Changes to a minibinder against a DUF429 domain-containing protein

The target is a DUF429 domain-containing protein from Pseudomonadota, possibly a single domain of it: MTTAATPPLRGVDFTSRPTPRKPVTLAEGRLIGDVLRLERLRALPDEAAFAASLREPGPWLGGFDLPFGLPRELVTALGWPATWHDLIAHYRTLDRAEIRATFAAFCNARPAGAKFAHRACDRPAGSSPSMKWVNPPVAFMLHAGVPALLDAGCTLPGFHAGDPTRTALEAYPGLLARELLGARSYKSDDRARQTPERLLARRDLVDALEQGRTRLGLRLKLTVAQHDTLVADASGDRLDAVLCLVQTAWASRQPRHGWPAQVDGVEGWILTA

The starting binder is a 78-residue miniprotein: DDDDDDDFDDDDEDIDNLTSQELKLMNIAAEIMDEKEDSGDGDEAELRAELRKVLKKHAPDLTPDDIEFLIEMFMDRR

A model of the two together, with the target as the first chain:
Amino acid sequence: MTTAATPPLRGVDFTSRPTPRKPVTLAEGRLIGDVLRLERLRALPDEAAFAASLREPGPWLGGFDLPFGLPRELVTALGWPATWHDLIAHYRTLDRAEIRATFAAFCNARPAGAKFAHRACDRPAGSSPSMKWVNPPVAFMLHAGVPALLDAGCTLPGFHAGDPTRTALEAYPGLLARELLGARSYKSDDRARQTPERLLARRDLVDALEQGRTRLGLRLKLTVAQHDTLVADASGDRLDAVLCLVQTAWASRQPRHGWPAQVDGVEGWILTA
Amino acid sequence: DDDDDDDFDDDDEDIDNLTSQELKLMNIAAEIMDEKEDSGDGDEAELRAELRKVLKKHAPDLTPDDIEFLIEMFMDRR
Repeated sequence: MTTAATPPLRGVDFTSRPTPRKPVTLAEGRLIGDVLRLERLRALPDEAAFAASLREPGPWLGGFDLPFGLPRELVTALGWPATWHDLIAHYRTLDRAEIRATFAAFCNARPAGAKFAHRACDRPAGSSPSMKWVNPPVAFMLHAGVPALLDAGCTLPGFHAGDPTRTALEAYPGLLARELLGARSYKSDDRARQTPERLLARRDLVDALEQGRTRLGLRLKLTVAQHDTLVADASGDRLDAVLCLVQTAWASRQPRHGWPAQVDGVEGWILTA
Repeated sequence: DDDDDDDFDDDDEDIDNLTSQELKLMNIAAEIMDEKEDSGDGDEAELRAELRKVLKKHAPDLTPDDIEFLIEMFMDRR
């Protein structure tokens, strides 16, 4: 991938069991100079549609809102395979009940204040620990999403060399949203909690992205209709996909996609963290 | 200091301080959510009611405020 010819970019708001009413949301965009143009929003209503989207011909570079790795401390404590490929091969064989039981036993054996293991990137990003199995069930997002990326033949830099024209990175829209909004909440899946304050927060967030008021050095370019769609979406799924798209655009201009020099191979790193 | 004023942000820093009872309740909630996985927002009120009923049954010593705190922690998907 070169800075002179940035590939088509993707930002993905992921859910592990998508349905037509709660799909995977895919944002597509193009970066020219420092301006990221949103080209299209797509809804992927089931696992087959998500898998098909990954097999679409490259080039594309995508940021996906799901963990790509587990904490080294957890992996070691469980005696699980120590390399990422073998770890994913093992993890994908477990069902959700086995995962819940295993991770709960790990947590129960640990003292208060340290119940969960965290990846090195999780706390700096303000992300859930990637082993968390309740909403957001990021452990199950990893369990569904990483095998789908591997089976589609994608390259996962730092983890897996697949098709270099179809490259997937770990994004986290909450990191960028928190940098712009602080503690203000901007979304809810619960209609009773879809408040005017959250609407204003989404408007402020979108306006900040359009004005380039992030540390990422990019401006988001939207039509009026796109702006209004992002602000009106009270669940925030479309806006989250766009936030992932912005993180991906930033990563496309960074050496090693912005990973620090020392990253544990089973953990990976979250874009912009 | 009311429950309605104690919104959880998407920040999960407090999960490391869960008690063993709260972790058990979290697992019970996770099983219910996994079994009741539906599309659509229309089922959320029913899910909350079932969680409330089951949490009260498994933890009768918790106040209604504690129960609502746990439900909010388990249900919020920011």

Every structure and binding outcome described here comes from prediction, and none has been measured.

The first mutant changes L to Y at position 23 and M to Y at position 33, both in the binder's third helix. L23 rests against the target's C107, N108, K115 and F116, while M33 only grazes its N135. Predicted binding is sharply reduced, and the starting design remains the template. The mutant cannot be placed reliably on the target, so there are no new contacts to read. Tyrosine may be too bulky for the leucine's site, but either change could be responsible.

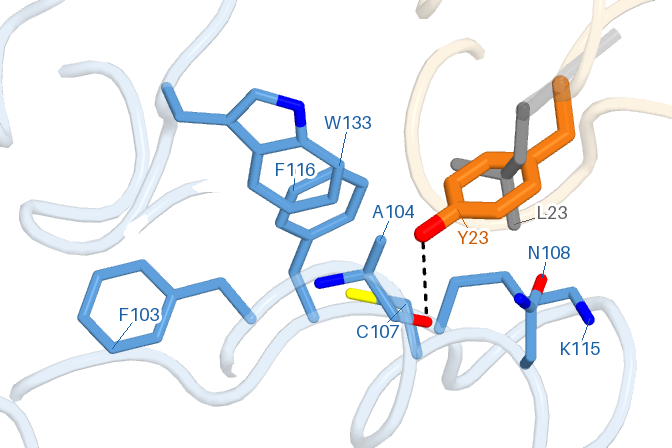
L to Y at position 23, with the old side chain in gray, the new one in orange and target residues, including C107, N108, K115 and F116, in blue. Each close-up shows one of several predicted models, with close polar atoms joined by dashes; some don't hold up in repeat predictions, and the text doesn't count them.

The next mutant changes the same L to F at position 23, along with E to K at position 72 in the fifth helix, where E72 forms a salt bridge with the target's R193. It is predicted to bind worse and is set aside. F23 reaches the target's A104 and W133 but leaves K115, K72 finds no lasting partner, and the binder's E37 loses its salt bridge to target R17. Reversing a charge opposite an arginine is a plausible cost, though the larger ring may contribute.

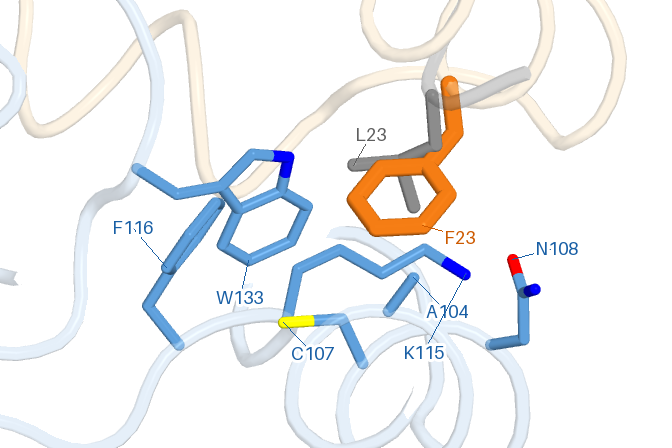
L to F at position 23, with target residues A104, C107, N108, K115, F116 and W133.

Changing S to A at position 39, in the third helix, alters a residue with no persistent target contact. Predicted binding is essentially unchanged, and the template stays. The alanine also keeps clear of the target, which probably explains the indifference. Elsewhere, the binder's R77 gains a salt bridge to target D237 but approaches the like-charged K187.

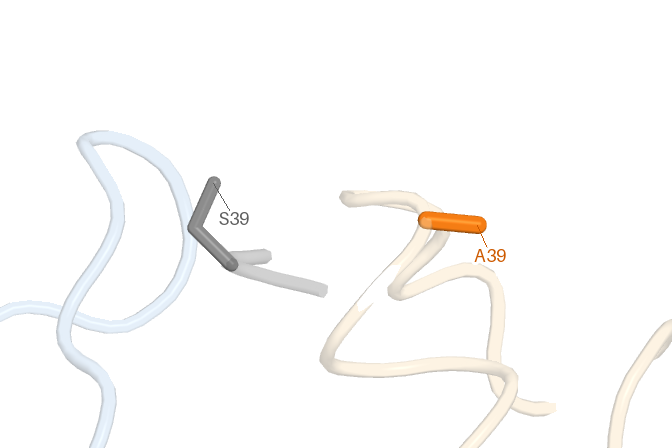
S to A at position 39, with the old binder overlaid on the new pose and no target residue near enough to draw.

Two loop changes come together: G to E at position 42 and D to Y at position 76. G42 has no regular partner, and D76 brushes the target's N135 and P136. Predicted affinity increases, and this mutant becomes the template. The binder settles into a different position, with E42 hydrogen bonding to target T19 and lying against R21, while Y76 only skims N135. The binder's D7 also picks up the target's Y186 backbone and K187. An acid beside an arginine is an appealing explanation, but the two changes cannot be separated.

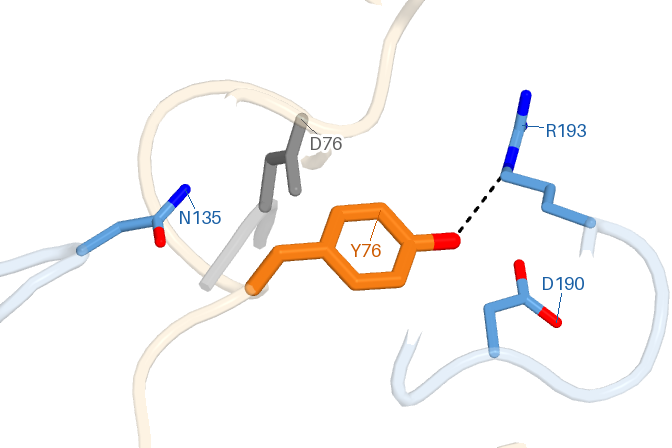
D to Y at position 76, with target residues N135, D190 and R193.

On this template come M to K at position 75 and R to N at position 78. M75, in the fifth helix, lightly touches target N135, and the C-terminal R78 now forms salt bridges with the target's D13 and D240 while sitting near its K187. The predicted effect is negative, so neither change is kept. K75 remains marginal, N78 makes only glancing contacts around target R17, and the binder's D7 loses its hold. The loss of the terminal salt bridges may be the main cost.

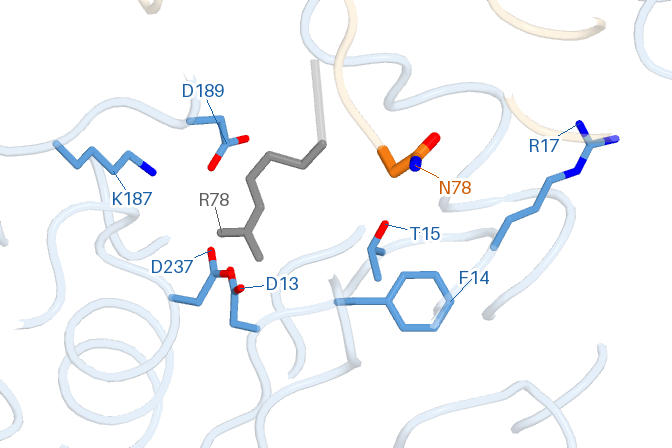
R to N at position 78, with target residues including D13, R17, K187, D189 and D237.

Near opposite ends of the chain, D changes to H at position 3 and R to Y at position 77. D3 pairs with the target's R198, whereas R77 just reaches its N135 and D189. This mutant is predicted to bind much worse and is dropped. H3 has no stable partner, and Y77 leans on N135 in a repositioned binder. The binder's D12 loses a salt bridge to target K132, and its E72 moves close to the acidic target residue D190. Poorer charge matching overall is a likely reason.

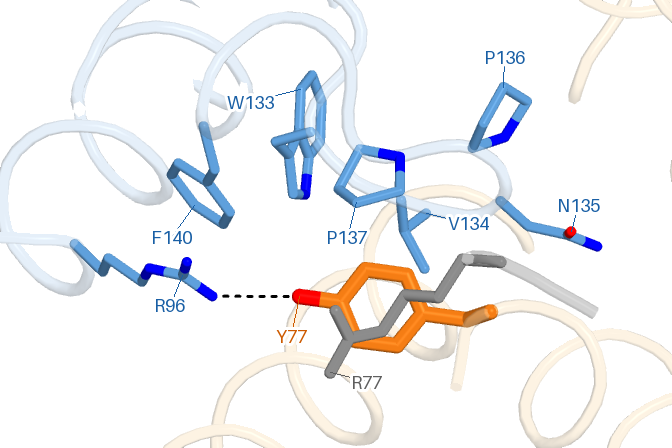
R to Y at position 77, with target residues including W133, V134, N135 and P136.

Another mutant combines L to F at position 18 with D to Q at position 34. L18, in a loop, grazes the target's K115 and F116, while D34, in the third helix, forms salt bridges with its R96 and R100. Predicted affinity decreases steeply, and the template stands. F18 hardly reaches K115, and Q34 merely rests against R96. A neutral amide cannot balance the arginines as a carboxylate does, which makes position 34 the likelier culprit.

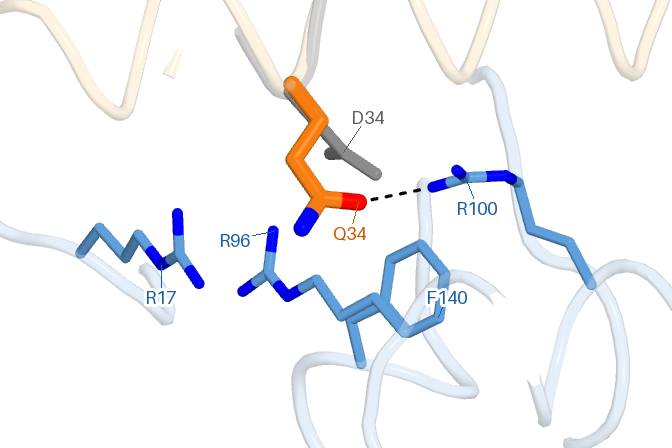
D to Q at position 34, with target residues R17, R96, R100 and F140.

A single change, D to L at position 16, falls in the second helix. D16 makes backbone hydrogen bonds with the target's G113, A114 and K115. Its side chain hydrogen bonds to the K115 and F116 backbone and to H118, and forms a salt bridge with R123. Predicted binding is greatly reduced, and the aspartate stays. L16 lies against F116 and H118, but of the polar network only the backbone bond to G113 survives. This target loop appears to need a compact, charged acceptor, and nonpolar contact seems a poor substitute.

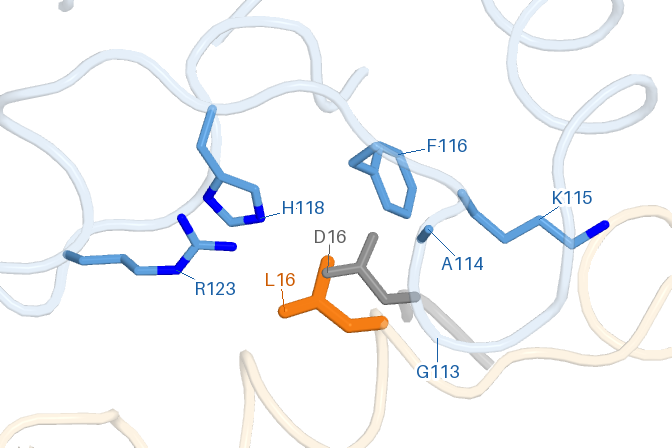
D to L at position 16, with target residues G113, A114, K115, F116, H118 and R123.

Back in the third helix, N changes to V at position 27. N27 lies against the target's W133 and hydrogen bonds to it. The mutant is predicted to bind better and takes over as the template. V27 gives up the hydrogen bond but fits against both W133 and target R100. The tryptophan ring and the aliphatic stem of the arginine probably favor a small nonpolar neighbor, which also costs less to take out of water than an amide.

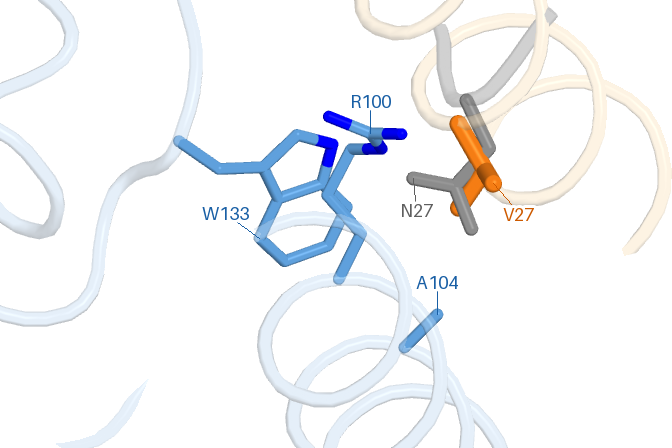
N to V at position 27, with target residues R100, A104 and W133.

Next are D to S at position 7, in the first helix, and D to E at position 38, in the third. In the current template D7 no longer holds the target consistently, and D38 forms a salt bridge with target R17. Predicted affinity stays about level, and the changes are not adopted. S7 is likewise free, and E38 keeps the salt bridge while adding some contact with R17. Either acid seems able to serve that arginine.

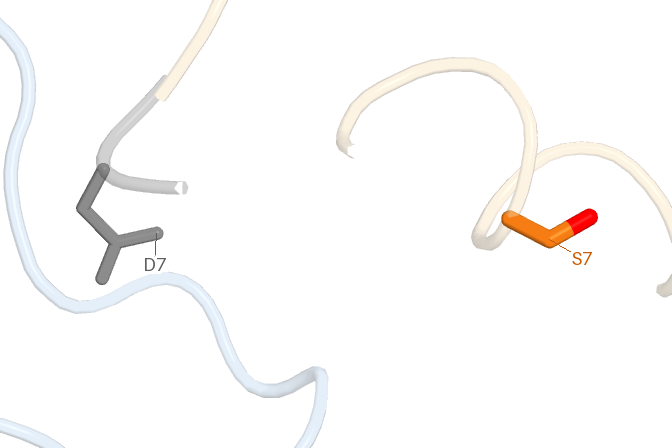
D to S at position 7, with the old binder overlaid on the new pose and no target residue within drawing range.

The following mutant has D to N at position 6 and F to Y at position 74. D6 has no lasting contact, while F74, in the fifth helix, sits against the target's V134. Predicted binding is reduced, and the template is retained. N6 skims target S185, and Y74 leaves V134 for a faint contact with N135. The binder's M33 also comes away from V134, suggesting that the added hydroxyl disturbs a shared hydrophobic cluster, although position 6 cannot be excluded.

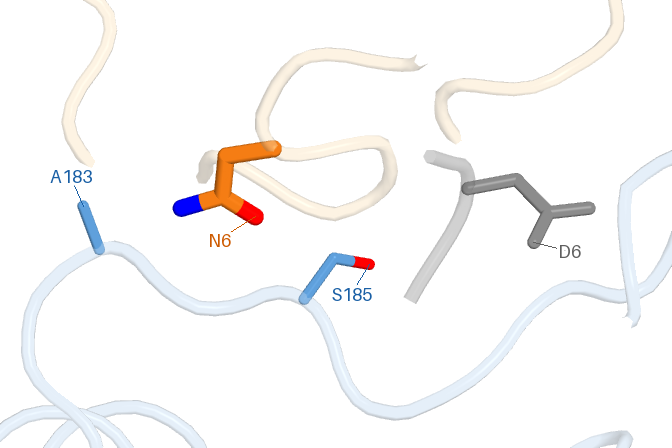
D to N at position 6, with the old binder overlaid on the new pose, beside target residues A183 and S185.

Early in the third helix, S changes to R at position 20, where the serine hydrogen bonds to the target's N108. The predicted effect is neutral, so the template keeps S20. The arginine lies against N108 without that bond. The site apparently has room for a long side chain, and the hydrogen bond looks replaceable.

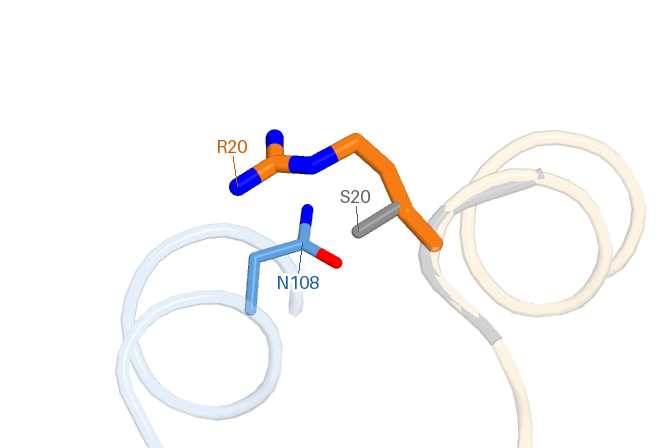
S to R at position 20, with target residue N108.

That serine is then changed again, S to Y at position 20, together with E to L at position 37. E37 lies along the target's R17 and forms salt bridges with it and with R96. Predicted affinity decreases markedly, and both changes are discarded. Y20 rests on N108, L37 scarcely reaches R17, and the binder's M26 loses target F116. The binder's D34 picks up R17, evidently without making up the loss. Since position 20 tolerated arginine, the missing acid is the stronger suspect, though tyrosine is not tested alone.

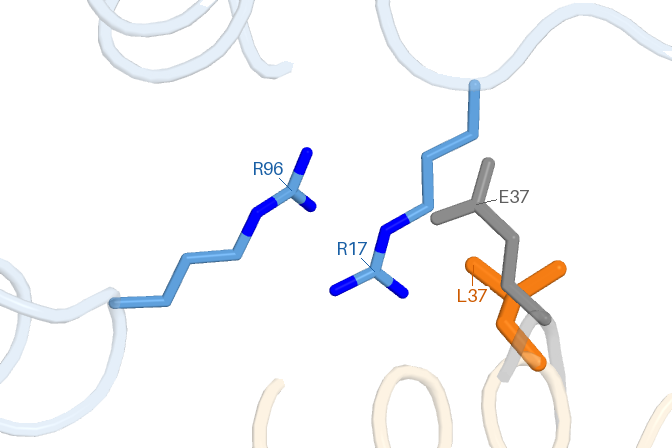
E to L at position 37, with target residues R17 and R96.

A further pair is D to N at position 5 and E to I at position 31. D5, in the first helix, brushes the target's S185 and R198, and E31, in the third, lies against its R100. The predicted effect is strongly negative, leaving the template as it is. N5 drifts out of contact, I31 still meets R100, and the binder's M33 loses target V134. These modest differences do not explain so large a drop, although both changes remove negative charge near target arginines.

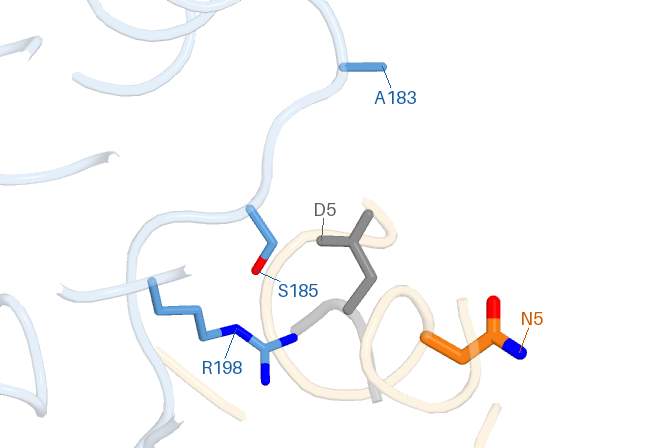
D to N at position 5, with target residues A183, S185 and R198.

Changing F to L at position 74, on its own, revisits the ring that contacts the target's V134. The mutant is predicted to bind far worse, and F74 stays. L74 only grazes target N135, while the binder's M33 loses V134 and its M26 loses target F116. Taken with the tyrosine mutant, this suggests that phenylalanine's shape and nonpolar ring support the neighboring hydrophobic contacts, and that hydrophobicity alone is not enough.

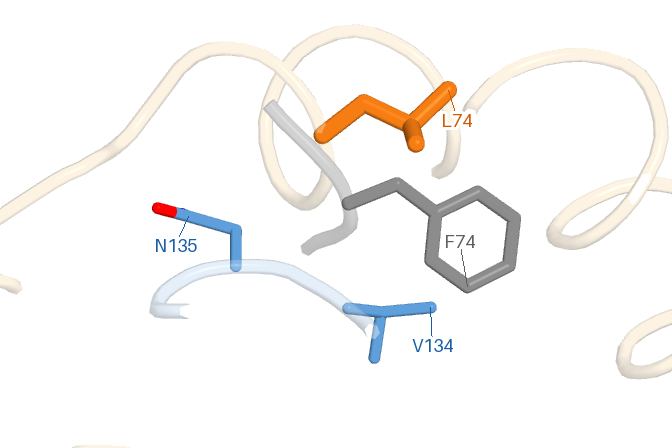
F to L at position 74, with target residues V134 and N135.

Another mutant carries A to S at position 30 and R to N at position 48. A30, in the third helix, lightly touches the target's R100, W133 and V134, while R48, in the fourth, now has no consistent partner. Predicted binding is improved, making this the new template. S30 hydrogen bonds to R100 and sits against it, and N48 remains unengaged. As the binder repositions, its D34 gains a salt bridge to target R17 and its Y76 a hydrogen bond to target D190. The serine hydroxyl may help directly, but shedding a positive charge near a largely basic surface could matter too.

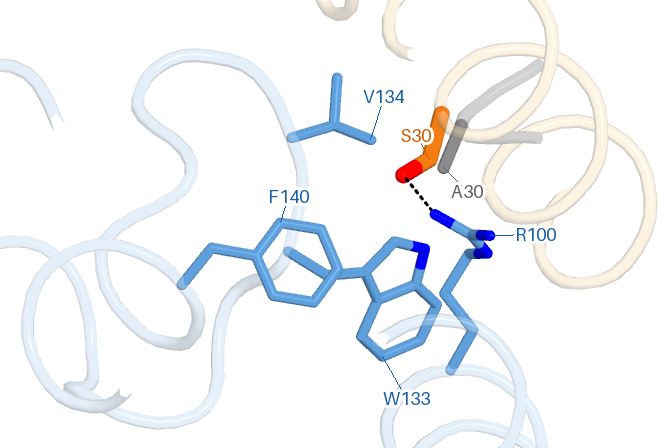
A to S at position 30, with target residues R100, W133, V134 and F140.

This template is the best design of the run, carrying V27, S30, E42, N48 and Y76. It is predicted to bind far better than the start, with a confidently modelled interface: DDDDDDDFDDDDEDIDNLTSQELKLMVIASEIMDEKEDSGDEDEAELNAELRKVLKKHAPDLTPDDIEFLIEMFMYRR

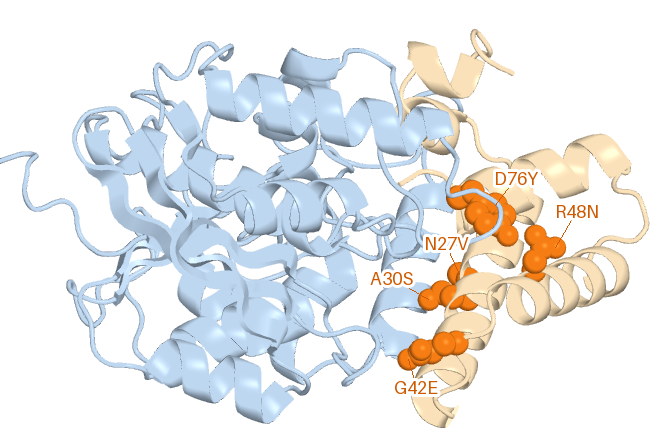
The whole final complex, with the target in pale blue, the binder in pale orange and side chains that differ from the start as orange spheres.

The predictions favor a binder that joins acidic anchors to a closely fitted hydrophobic patch. Aspartate at binder position 16 serves the target's G113 to F116 loop, H118 and R123. Acids at binder positions 34, 37 and 38 meet the target's R17, R96 and R100 cluster, and E72 pairs with target R193. The binder's I15, L23, M26, V27, M33 and F74 cover the target surface around F116, W133 and V134, with single changes supporting valine over asparagine at 27 and phenylalanine over leucine at 74. The binder's S30, E42 and Y76 add hydrogen bonds to target R100, T19 and D190, respectively, though each arrived with another change.

The predictions argue against replacing D16 or F74 and, less directly because the changes were paired, against neutralizing or reversing the acids that face target arginines, removing the binder's R78, or putting an aromatic ring at position 23. Binder positions 7, 20 and 39 appear more forgiving, at least for serine, arginine and alanine, respectively.